The target is the thiamine pyrophosphate enzyme TPP-binding domain-containing protein from Acidobacteriota, possibly a single domain of it.

Target sequence: MTRAESIALALSLLGEGDIVVAADGAISREAYRALDRARTFYMLGSMGQVASIALGLAMTRPERIVALDGDGNLLMGFGGLAMVGGLKPANLYHLVLDNGCYATTGGQPALSRMVDLAAAATGAGYKWARRCLSGGDARAAIESWLAARGPALLDLEVTGEDPEPAPRVPMTPEEMATRARAALAVR

Starting minibinder, 64 residues: DEDLKELIIDLIFAQISGKSFDKIDKLFEKTISYAIKNIKTKEDEDILPVLYHMKGEYEVEKAQ

Here is the predicted structure of the unmutated complex.
């Protein structure tokens, strides 16, 4: 299953009240194309901070917080894994779309898969952490992840390239902030 | 503390939307100062380490 297909599947299984934080770049663009939702927040910058932003939301909100992350982005912010595992927010669900590359940081091959991200999350204190290989049943893995007690991490190995890159998310930073505040009923 | 939660949400959305470093710096200072002064519960106490961790990650990003 490709990254775009995996994102679309995960989004299709969420409830209307769920909050999504999508990593900057291709993940945000693919999430928007698949299913834009008022409660999906597309990061603009802040590389490596998806887990920490999701943790901040999980500690201040009762809703399920779903983080759509990349393996390269998570490695840049690896300390966030320890903060989540230590604080154990039950409502945080962390999906790592693992393609073995840095997402948008420019040209260096990722050392992804040298690190067992599910084992690292388990060691950090996540209640549930699993890896799904590219030949595995991605739907069953995503369903099991969403059914688990949080904090829960799924390292989902994605394959292939989409034949058509997703376009930019057509929202300004100001529009995203205004929509996000309205969706969470905050000032 | 609901005022603390609102400040954290403001900070998160400033980071998500890519606000200027000057604005994010001020939001961190305001939020951390408020938290130190107004922590009263165990849940409030757990927020302060998260804020310092988020600030540390932000400072690395800013330096790049």
């Amino acid at each position: 299953m490709t990254r775009a297909e995996s994102i679309a599947l995960a989004l299709s299984l969420l409830g209307e009240g769920d909050i999504v934080v999508a990593a900057d770049g291709a993940i945000s663009r693919e999430a928007y194309r698949a299913l834009d939702r008022a409660r999906t927040f597309y990061m603009l910058g802040s590389m490596g901070q998806v887990a920490s932003i999701a943790l901040g939301l999980a500690m201040t909100r009762p809703e399920r917080i779903v983080a759509l992350d990349g393996d390269g982005n998570l490695l840049m912010g690896f300390g966030g894994l320890a903060m989540v595992g230590g604080l154990k927010p039950a409502n945080l669900y962390h999906l790592v779309l693992d393609n073995g590359c840095y997402a948008t940081t420019g040209g260096q091959p990722a050392l992804s898969r040298m690190v067992d991200l599910a084992a690292a999350a388990t060691g950090a204190g996540y209640k549930w952490a699993r890896r799904c290989l590219s030949g595995g049943d991605a739907r069953a893995a995503i369903e099991s992840w969403l059914a688990a007690r949080g904090p829960a991490l799924l390292d989902l190995e994605v394959t292939g390239e989409d034949p058509e890159p997703a376009p930019r998310v057509p929202m300004t930073p100001e529009e995203m902030a205004t929509r996000a505040r309205a969706a969470l009923a905050v000032r | 503390d609901e005022d603390l939660k609102e400040l954290i949400i403001d900070l998160i959305f400033a980071q998500i939307s890519g606000k200027s470093f000057d604005k994010i710096d001020k939001l961190f200072e305001k939020t951390i100062s408020y938290a130190i002064k107004n922590i009263k519960t165990k849940e409030d106490e757990d927020i302060l380490p998260v804020l310092y961790h988020m600030k540390g990650e932000y400072e690395v990003e800013k330096a790049q």

Nothing here was measured in a lab: every structure and every effect on binding is a computed prediction.

## Mutant 1: Ile12→Leu

When Ile12→Leu was introduced into the starting design, predicted binding improved. Ile12, in the binder's first helix, lay against Ile53, Gly56 and Leu57 on a target helix, and leucine kept the same partners. The two side chains are equal in size but branch at different points, so the gain may reflect a better fit to this nonpolar patch. This mutant became the reference, the best design so far and the one on which further changes were made.

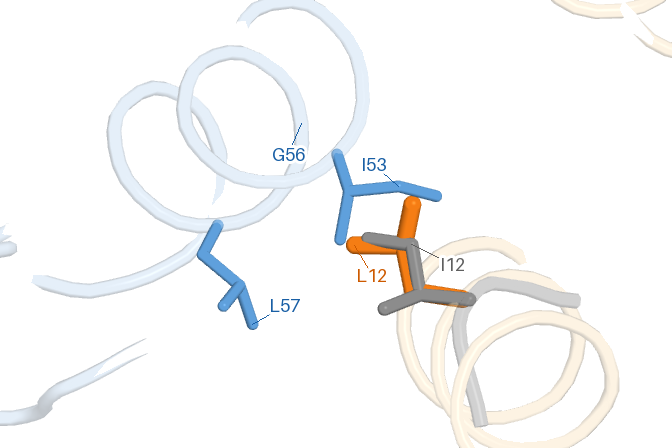
Ile12→Leu, with the old side chain in gray, the new one in orange, and target residues Ile53, Gly56 and Leu57 in blue. Here and below, any dashes link polar atoms that lie close in one sampled model; the description keeps to bonds found in a majority of the models.

## Mutant 2: Leu12→Gly/Asp46→Tyr

Judged against the reference, the Leu12→Gly/Asp46→Tyr mutant's predicted hold on the target was far looser. It could not be placed reliably, so there were no new contacts to read. Glycine removed the side chain that had covered the target's Ile53, Gly56 and Leu57, while tyrosine added bulk where Asp46, in the binder's third helix, had met the target's Leu87. Either could have done harm, and neither was kept.

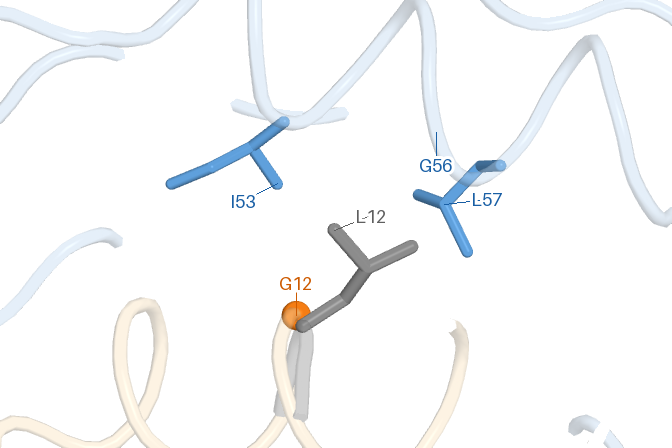
Leu12→Gly beside target residues Ile53, Gly56 and Leu57.

## Mutant 3: Ile16→Val

For the binder in complex with the target, Ile16→Val was predicted to reduce affinity. This first-helix residue kept its backbone hydrogen bond to the backbone of the target's Leu44, but its side chain traded the target's Phe41 and Ile53 for Met43. Valine is one carbon smaller and probably filled the space less well. The binder's Phe13 picked up a contact with the target's Leu57, but the reference stood.

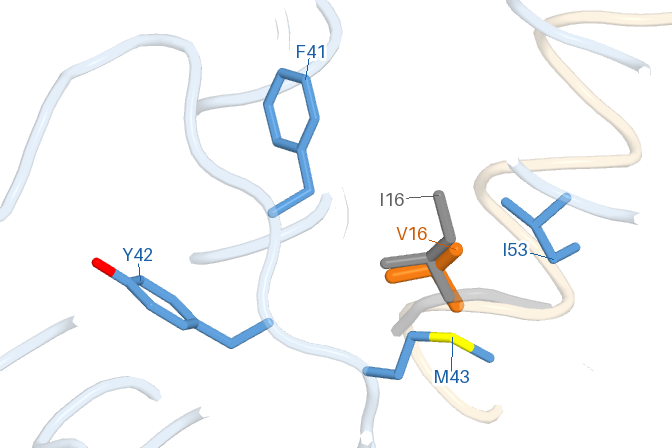
Ile16→Val among target residues Phe41, Tyr42, Met43 and Ile53.

## Mutant 4: Leu12→Arg/Glu61→Met

Bearing Leu12→Arg/Glu61→Met, the binder was predicted to bind far less strongly, and no trustworthy complex emerged. Arginine brought a charge to a position that had faced nonpolar target residues. In the third helix, methionine could not replace Glu61's hydrogen bonds to the target's Gln49 and the backbone of its Ser46. The cost of burying a charge is a plausible cause, though the changes were not separated. Both were dropped.

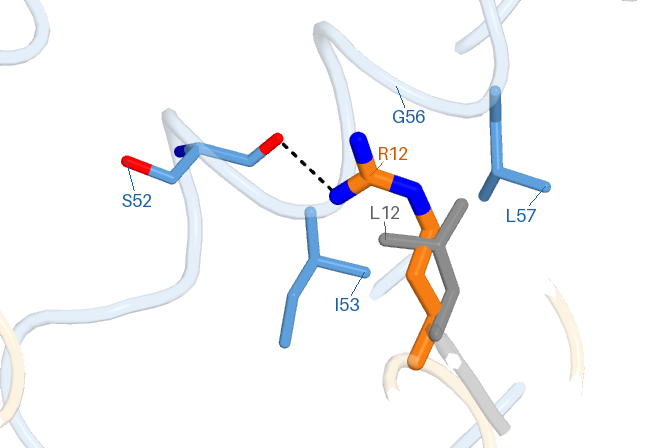
Leu12→Arg with target residues Ser52, Ile53, Gly56 and Leu57.

## Mutant 5: Leu12→Lys/Glu57→Gly/Glu61→Phe

The Leu12→Lys/Glu57→Gly/Glu61→Phe mutant lost a great deal of predicted affinity and had no dependable binding position. Besides putting a charge at position 12, it removed third-helix glutamates that had hydrogen-bonded to the target's Ser46, Gln49 and Ser52. Glycine also tends to destabilize helices. With so many possible causes, no single change could be blamed, and the reference stayed.

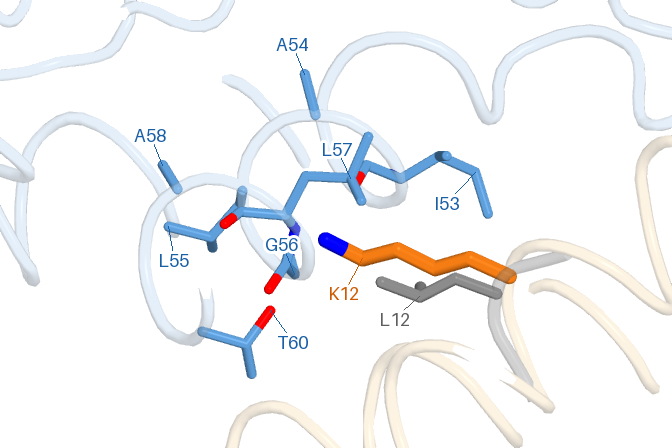
Leu12→Lys, with the mutant laid onto the earlier design's pose near target residues Ile53, Gly56, Leu57 and Thr60.

## Mutant 6: Leu12→Gln/Tyr58→Arg

With Leu12→Gln/Tyr58→Arg, predicted binding deteriorated sharply, and the complex was again too uncertain to interpret. Tyr58, in the third helix, had only grazed the target's Gln49, whereas Leu12 had been well packed. That makes a polar glutamine on the nonpolar patch the likelier culprit, although arginine may have contributed. Neither was carried forward.

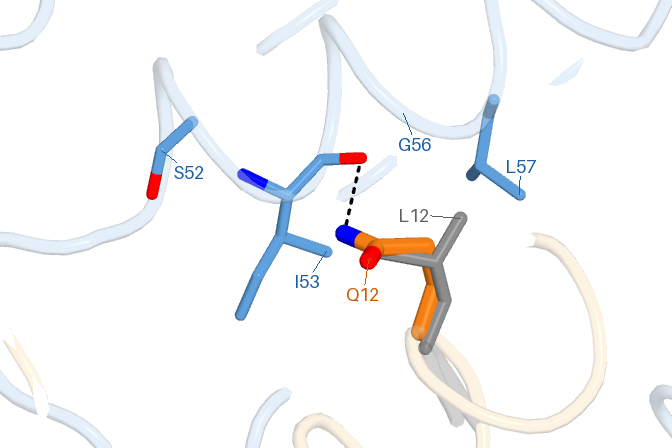
Leu12→Gln next to target residues Ser52, Ile53, Gly56 and Leu57.

## Mutant 7: Phe13→Leu

When Phe13→Leu was introduced into the reference, predicted binding improved. From the first helix, phenylalanine had touched the target's Phe41, Ala180 and Leu184. Leucine gave up Phe41, kept the others and added the target's Arg181, while the binder's Ser17 gained a contact with the target's Ala177. A smaller nonpolar side chain may have let the binder settle more snugly along this target helix. This became the reference.

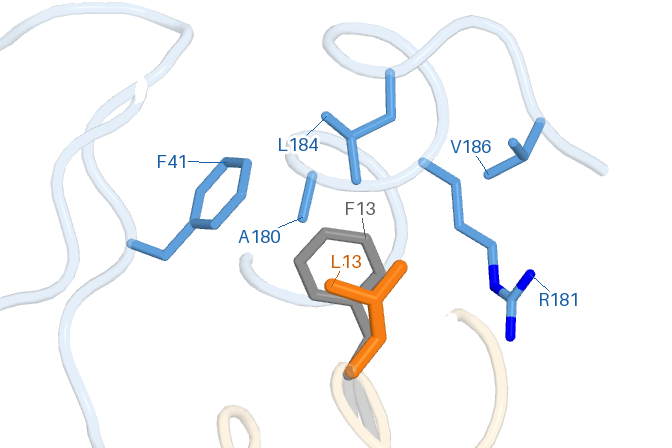
Phe13→Leu among target residues Phe41, Ala180, Arg181, Leu184 and Val186.

## Mutant 8: Leu13→Arg

Compared with the reference, the Leu13→Arg mutant had a looser predicted hold. Arginine still lay against the target's Ala180 and Leu184, but contact with Arg181 disappeared, as did the salt bridge from the binder's Asp10 to that same target arginine. Repulsion between neighboring positive charges is a reasonable explanation. Other contacts shifted too, with the binder's Gln15 losing a backbone hydrogen bond to the target's Ser46. Leu13 stayed.

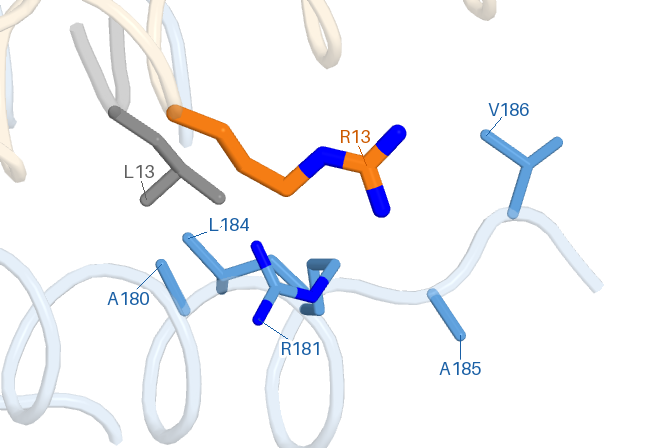
Leu13→Arg beside target residues Ala180, Arg181 and Leu184.

## Mutant 9: Ser17→Ala/Lys19→Met/Pro49→Lys

In the modelled complex, Ser17→Ala/Lys19→Met/Pro49→Lys enhanced affinity. In the first helix, Ala17 kept serine's contact with the target's Pro173 but not with Ala177. Loop residue 19 and third-helix residue 49 only skimmed the target, before and after. The new contacts appeared elsewhere: the binder's Leu13 reached the target's Phe41, its Met54 met the target's Ser52, and its Ile16 formed a backbone-to-backbone hydrogen bond with the target's Gly45. The binder's Gln15 lost its backbone bond to the target's Ser46.

Alanine favors a helix more than serine does, and lysine far more than proline, so better-formed helices may explain the gain. All three changes entered the reference, with their separate shares unknown.

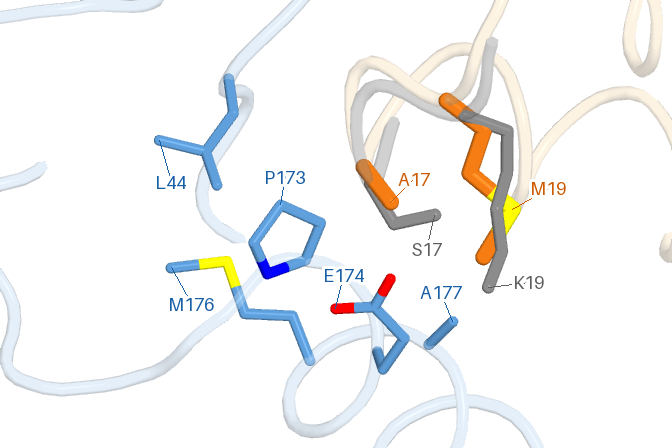
Ser17→Ala and Lys19→Met near target residues Leu44, Pro173, Glu174 and Ala177.

## Mutant 10: Gln15→Phe/Glu57→Arg/Tyr58→Trp

Carrying Gln15→Phe/Glu57→Arg/Tyr58→Trp, the binder was expected to bind far less strongly. First-helix residue 15 still touched the target's Ile53, and residue 58 still only brushed its Gln49. Arg57 replaced glutamate's hydrogen bond to the target's Ser52 with bonds to the target backbone at Met47 and Met76. Meanwhile, the contacts just gained by the binder's Leu13, Ile16 and Met54 vanished, suggesting that the larger side chains nudged the binder out of position. The set was discarded.

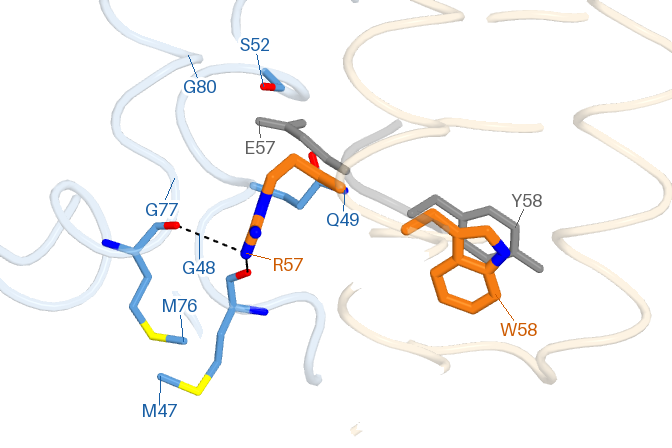
Glu57→Arg and Tyr58→Trp with target residues Met47, Gln49, Ser52 and Met76.

## Mutant 11: Ile8→Val/Met54→Leu

The Ile8→Val/Met54→Leu mutant gained predicted affinity. Residue 8, in the first helix, still rested on the target's Thr60, and residue 54, in the third, on its Ser52. The only contact to change was a lost one, between the binder's Val50 and the target's Met59, so the contacts do not explain the gain. Both changes joined the reference.

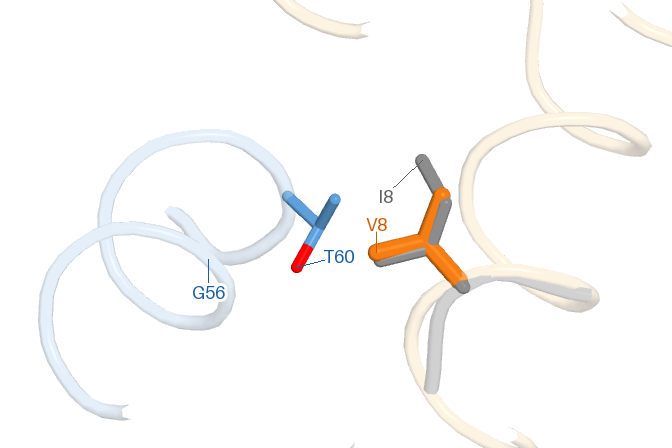
Ile8→Val beside target residues Gly56 and Thr60.

## Mutant 12: Glu61→Leu

With Glu61→Leu, predicted binding held steady. Glutamate's hydrogen bonds to the target's Ser46 and Gln49 gave way to leucine packing against Ser46, Met47 and Gln49 on the same loop. Among other shifts, the binder's Glu57 gained a hydrogen bond to the target's Gln49, and its Ile16 lost the one to the target's Gly45. Gains and losses may have cancelled, and Glu61 was retained.

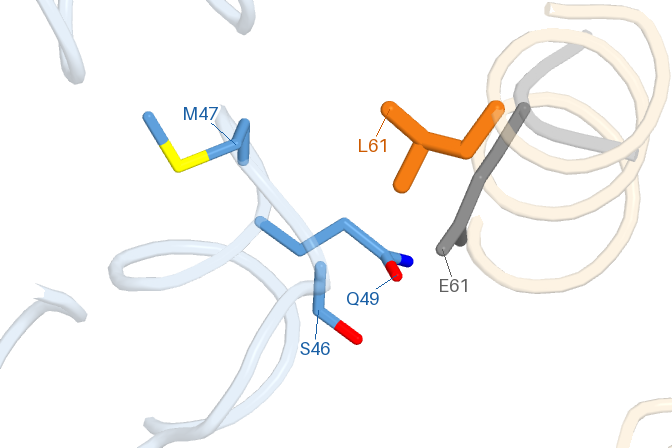
Glu61→Leu with target residues Ser46, Met47 and Gln49.

## Mutant 13: Ile16→Val

When Ile16→Val was introduced into the current reference, predicted binding was essentially unchanged. As in mutant 3, valine fell short of the target's Ile53. This time, however, it held both Phe41 and Met43 on the target, along with the backbone bonds to Leu44 and Gly45. The intervening changes may have made the shorter side chain easier to tolerate. Ile16 stayed.

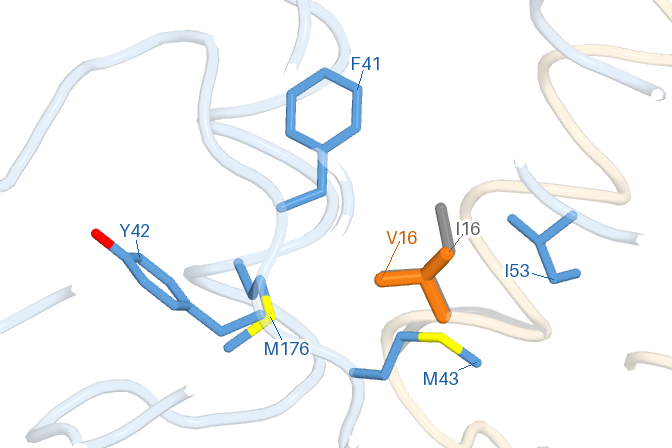
Ile16→Val among target residues Phe41, Met43, Ile53 and Met176.

## Mutant 14: Asp46→Ser

Set against the reference, the Asp46→Ser mutant's predicted hold was neither firmer nor looser. Aspartate had leaned on the target's Leu87, whereas serine made only glancing contact with Leu87 and Met59. A charged side chain is a poor partner for leucine, so that contact was probably worth little. The change was not adopted.

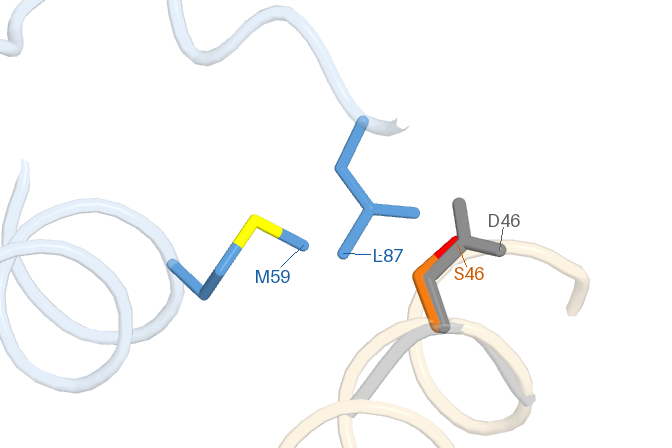
Asp46→Ser near target residues Met59 and Leu87.

## Mutant 15: Glu61→Ser

For the modelled complex, Glu61→Ser was an affinity-neutral change. Serine scarcely reached the target's Gln49 and made none of glutamate's hydrogen bonds. The binder's Gln15 also lost its hydrogen bond to the target's Ser46, while the binder's Leu54 gained contact with the target's Ile53. Together with mutant 12, this suggests that Glu61's bonds added little net benefit, perhaps because water competes for the same groups. The reference was unchanged.

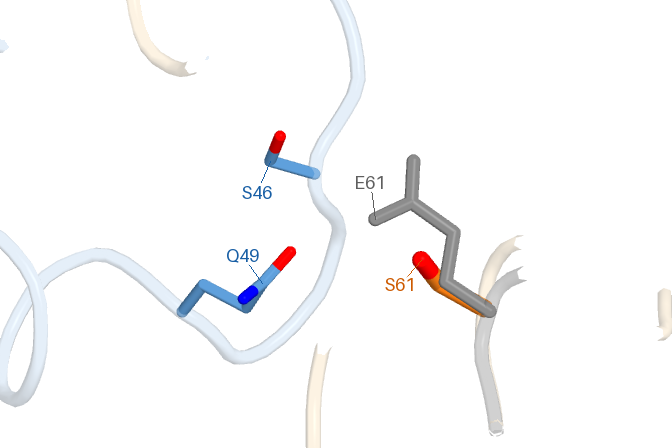
Glu61→Ser beside target residues Ser46 and Gln49.

## Mutant 16: Ile47→Leu/His53→Gln

Bearing Ile47→Leu/His53→Gln in its third helix, the binder was predicted to bind with about the same strength. Leu47 met the target's Met59 just as isoleucine had. Gln53 stayed against the target's Met83 but lost histidine's contact with Gly79 and its hydrogen bond to Ser52. Shifts elsewhere, including a new hydrogen bond from the binder's Gln15 to the target's Gln49, may have compensated. Neither change was kept.

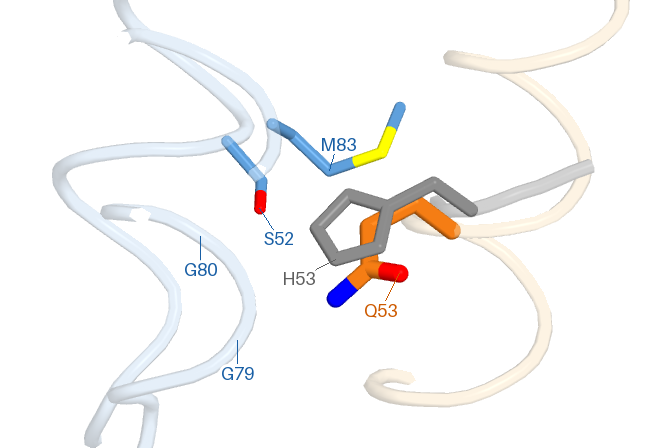
His53→Gln among target residues Ser52, Gly79, Gly80 and Met83.

## The best design and what the target favors

Mutant 11 ranked best overall, with a confidently modelled interface and far better predicted binding than the starting design. It carried Ile8→Val/Ile12→Leu/Phe13→Leu/Ser17→Ala/Lys19→Met/Pro49→Lys/Met54→Leu.

Final sequence: DEDLKELVIDLLLAQIAGMSFDKIDKLFEKTISYAIKNIKTKEDEDILKVLYHLKGEYEVEKAQ

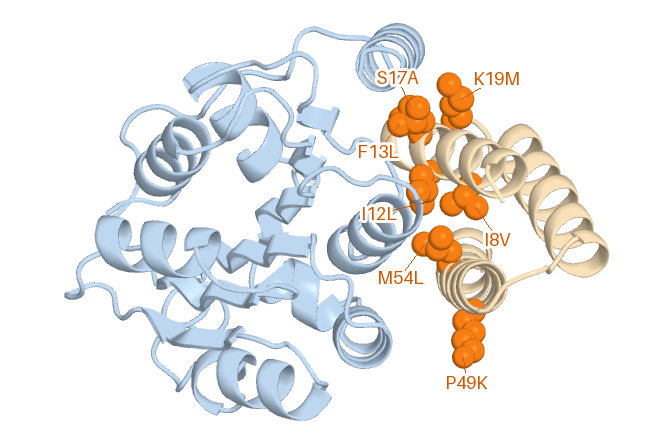
The whole final complex, with the target in pale blue, the binder in pale orange, and side chains that differ from the start as orange spheres.

The predictions favor a first helix lined with medium-sized nonpolar side chains. The clearest preferences are for leucine at binder position 12, against the target's Ile53, Gly56 and Leu57, and at 13, against its Phe41, Ala180, Arg181 and Leu184. Isoleucine is the safer choice at 16, where the backbone pairs with the target's Leu44 and Gly45. The binder's Asp10 adds a salt bridge to the target's Arg181, though it was never varied. Binder residues Val8, Ala17, Met19, Lys49 and Leu54 were favored only as members of groups.

The third helix supplies nonpolar contacts through Ile47, Val50 and Leu54, and hydrogen bonds to the target's Ser52 through His53 and Glu57. It allows some latitude, accepting serine at 46, leucine or serine at 61, and Leu47 paired with Gln53.

The predictions argue against arginine at binder position 13 and against enlarging 15, 57 and 58 all at once. Glycine, glutamine, lysine and arginine at 12 are also best avoided: each was tried only alongside other changes, but every such mutant had far weaker predicted binding.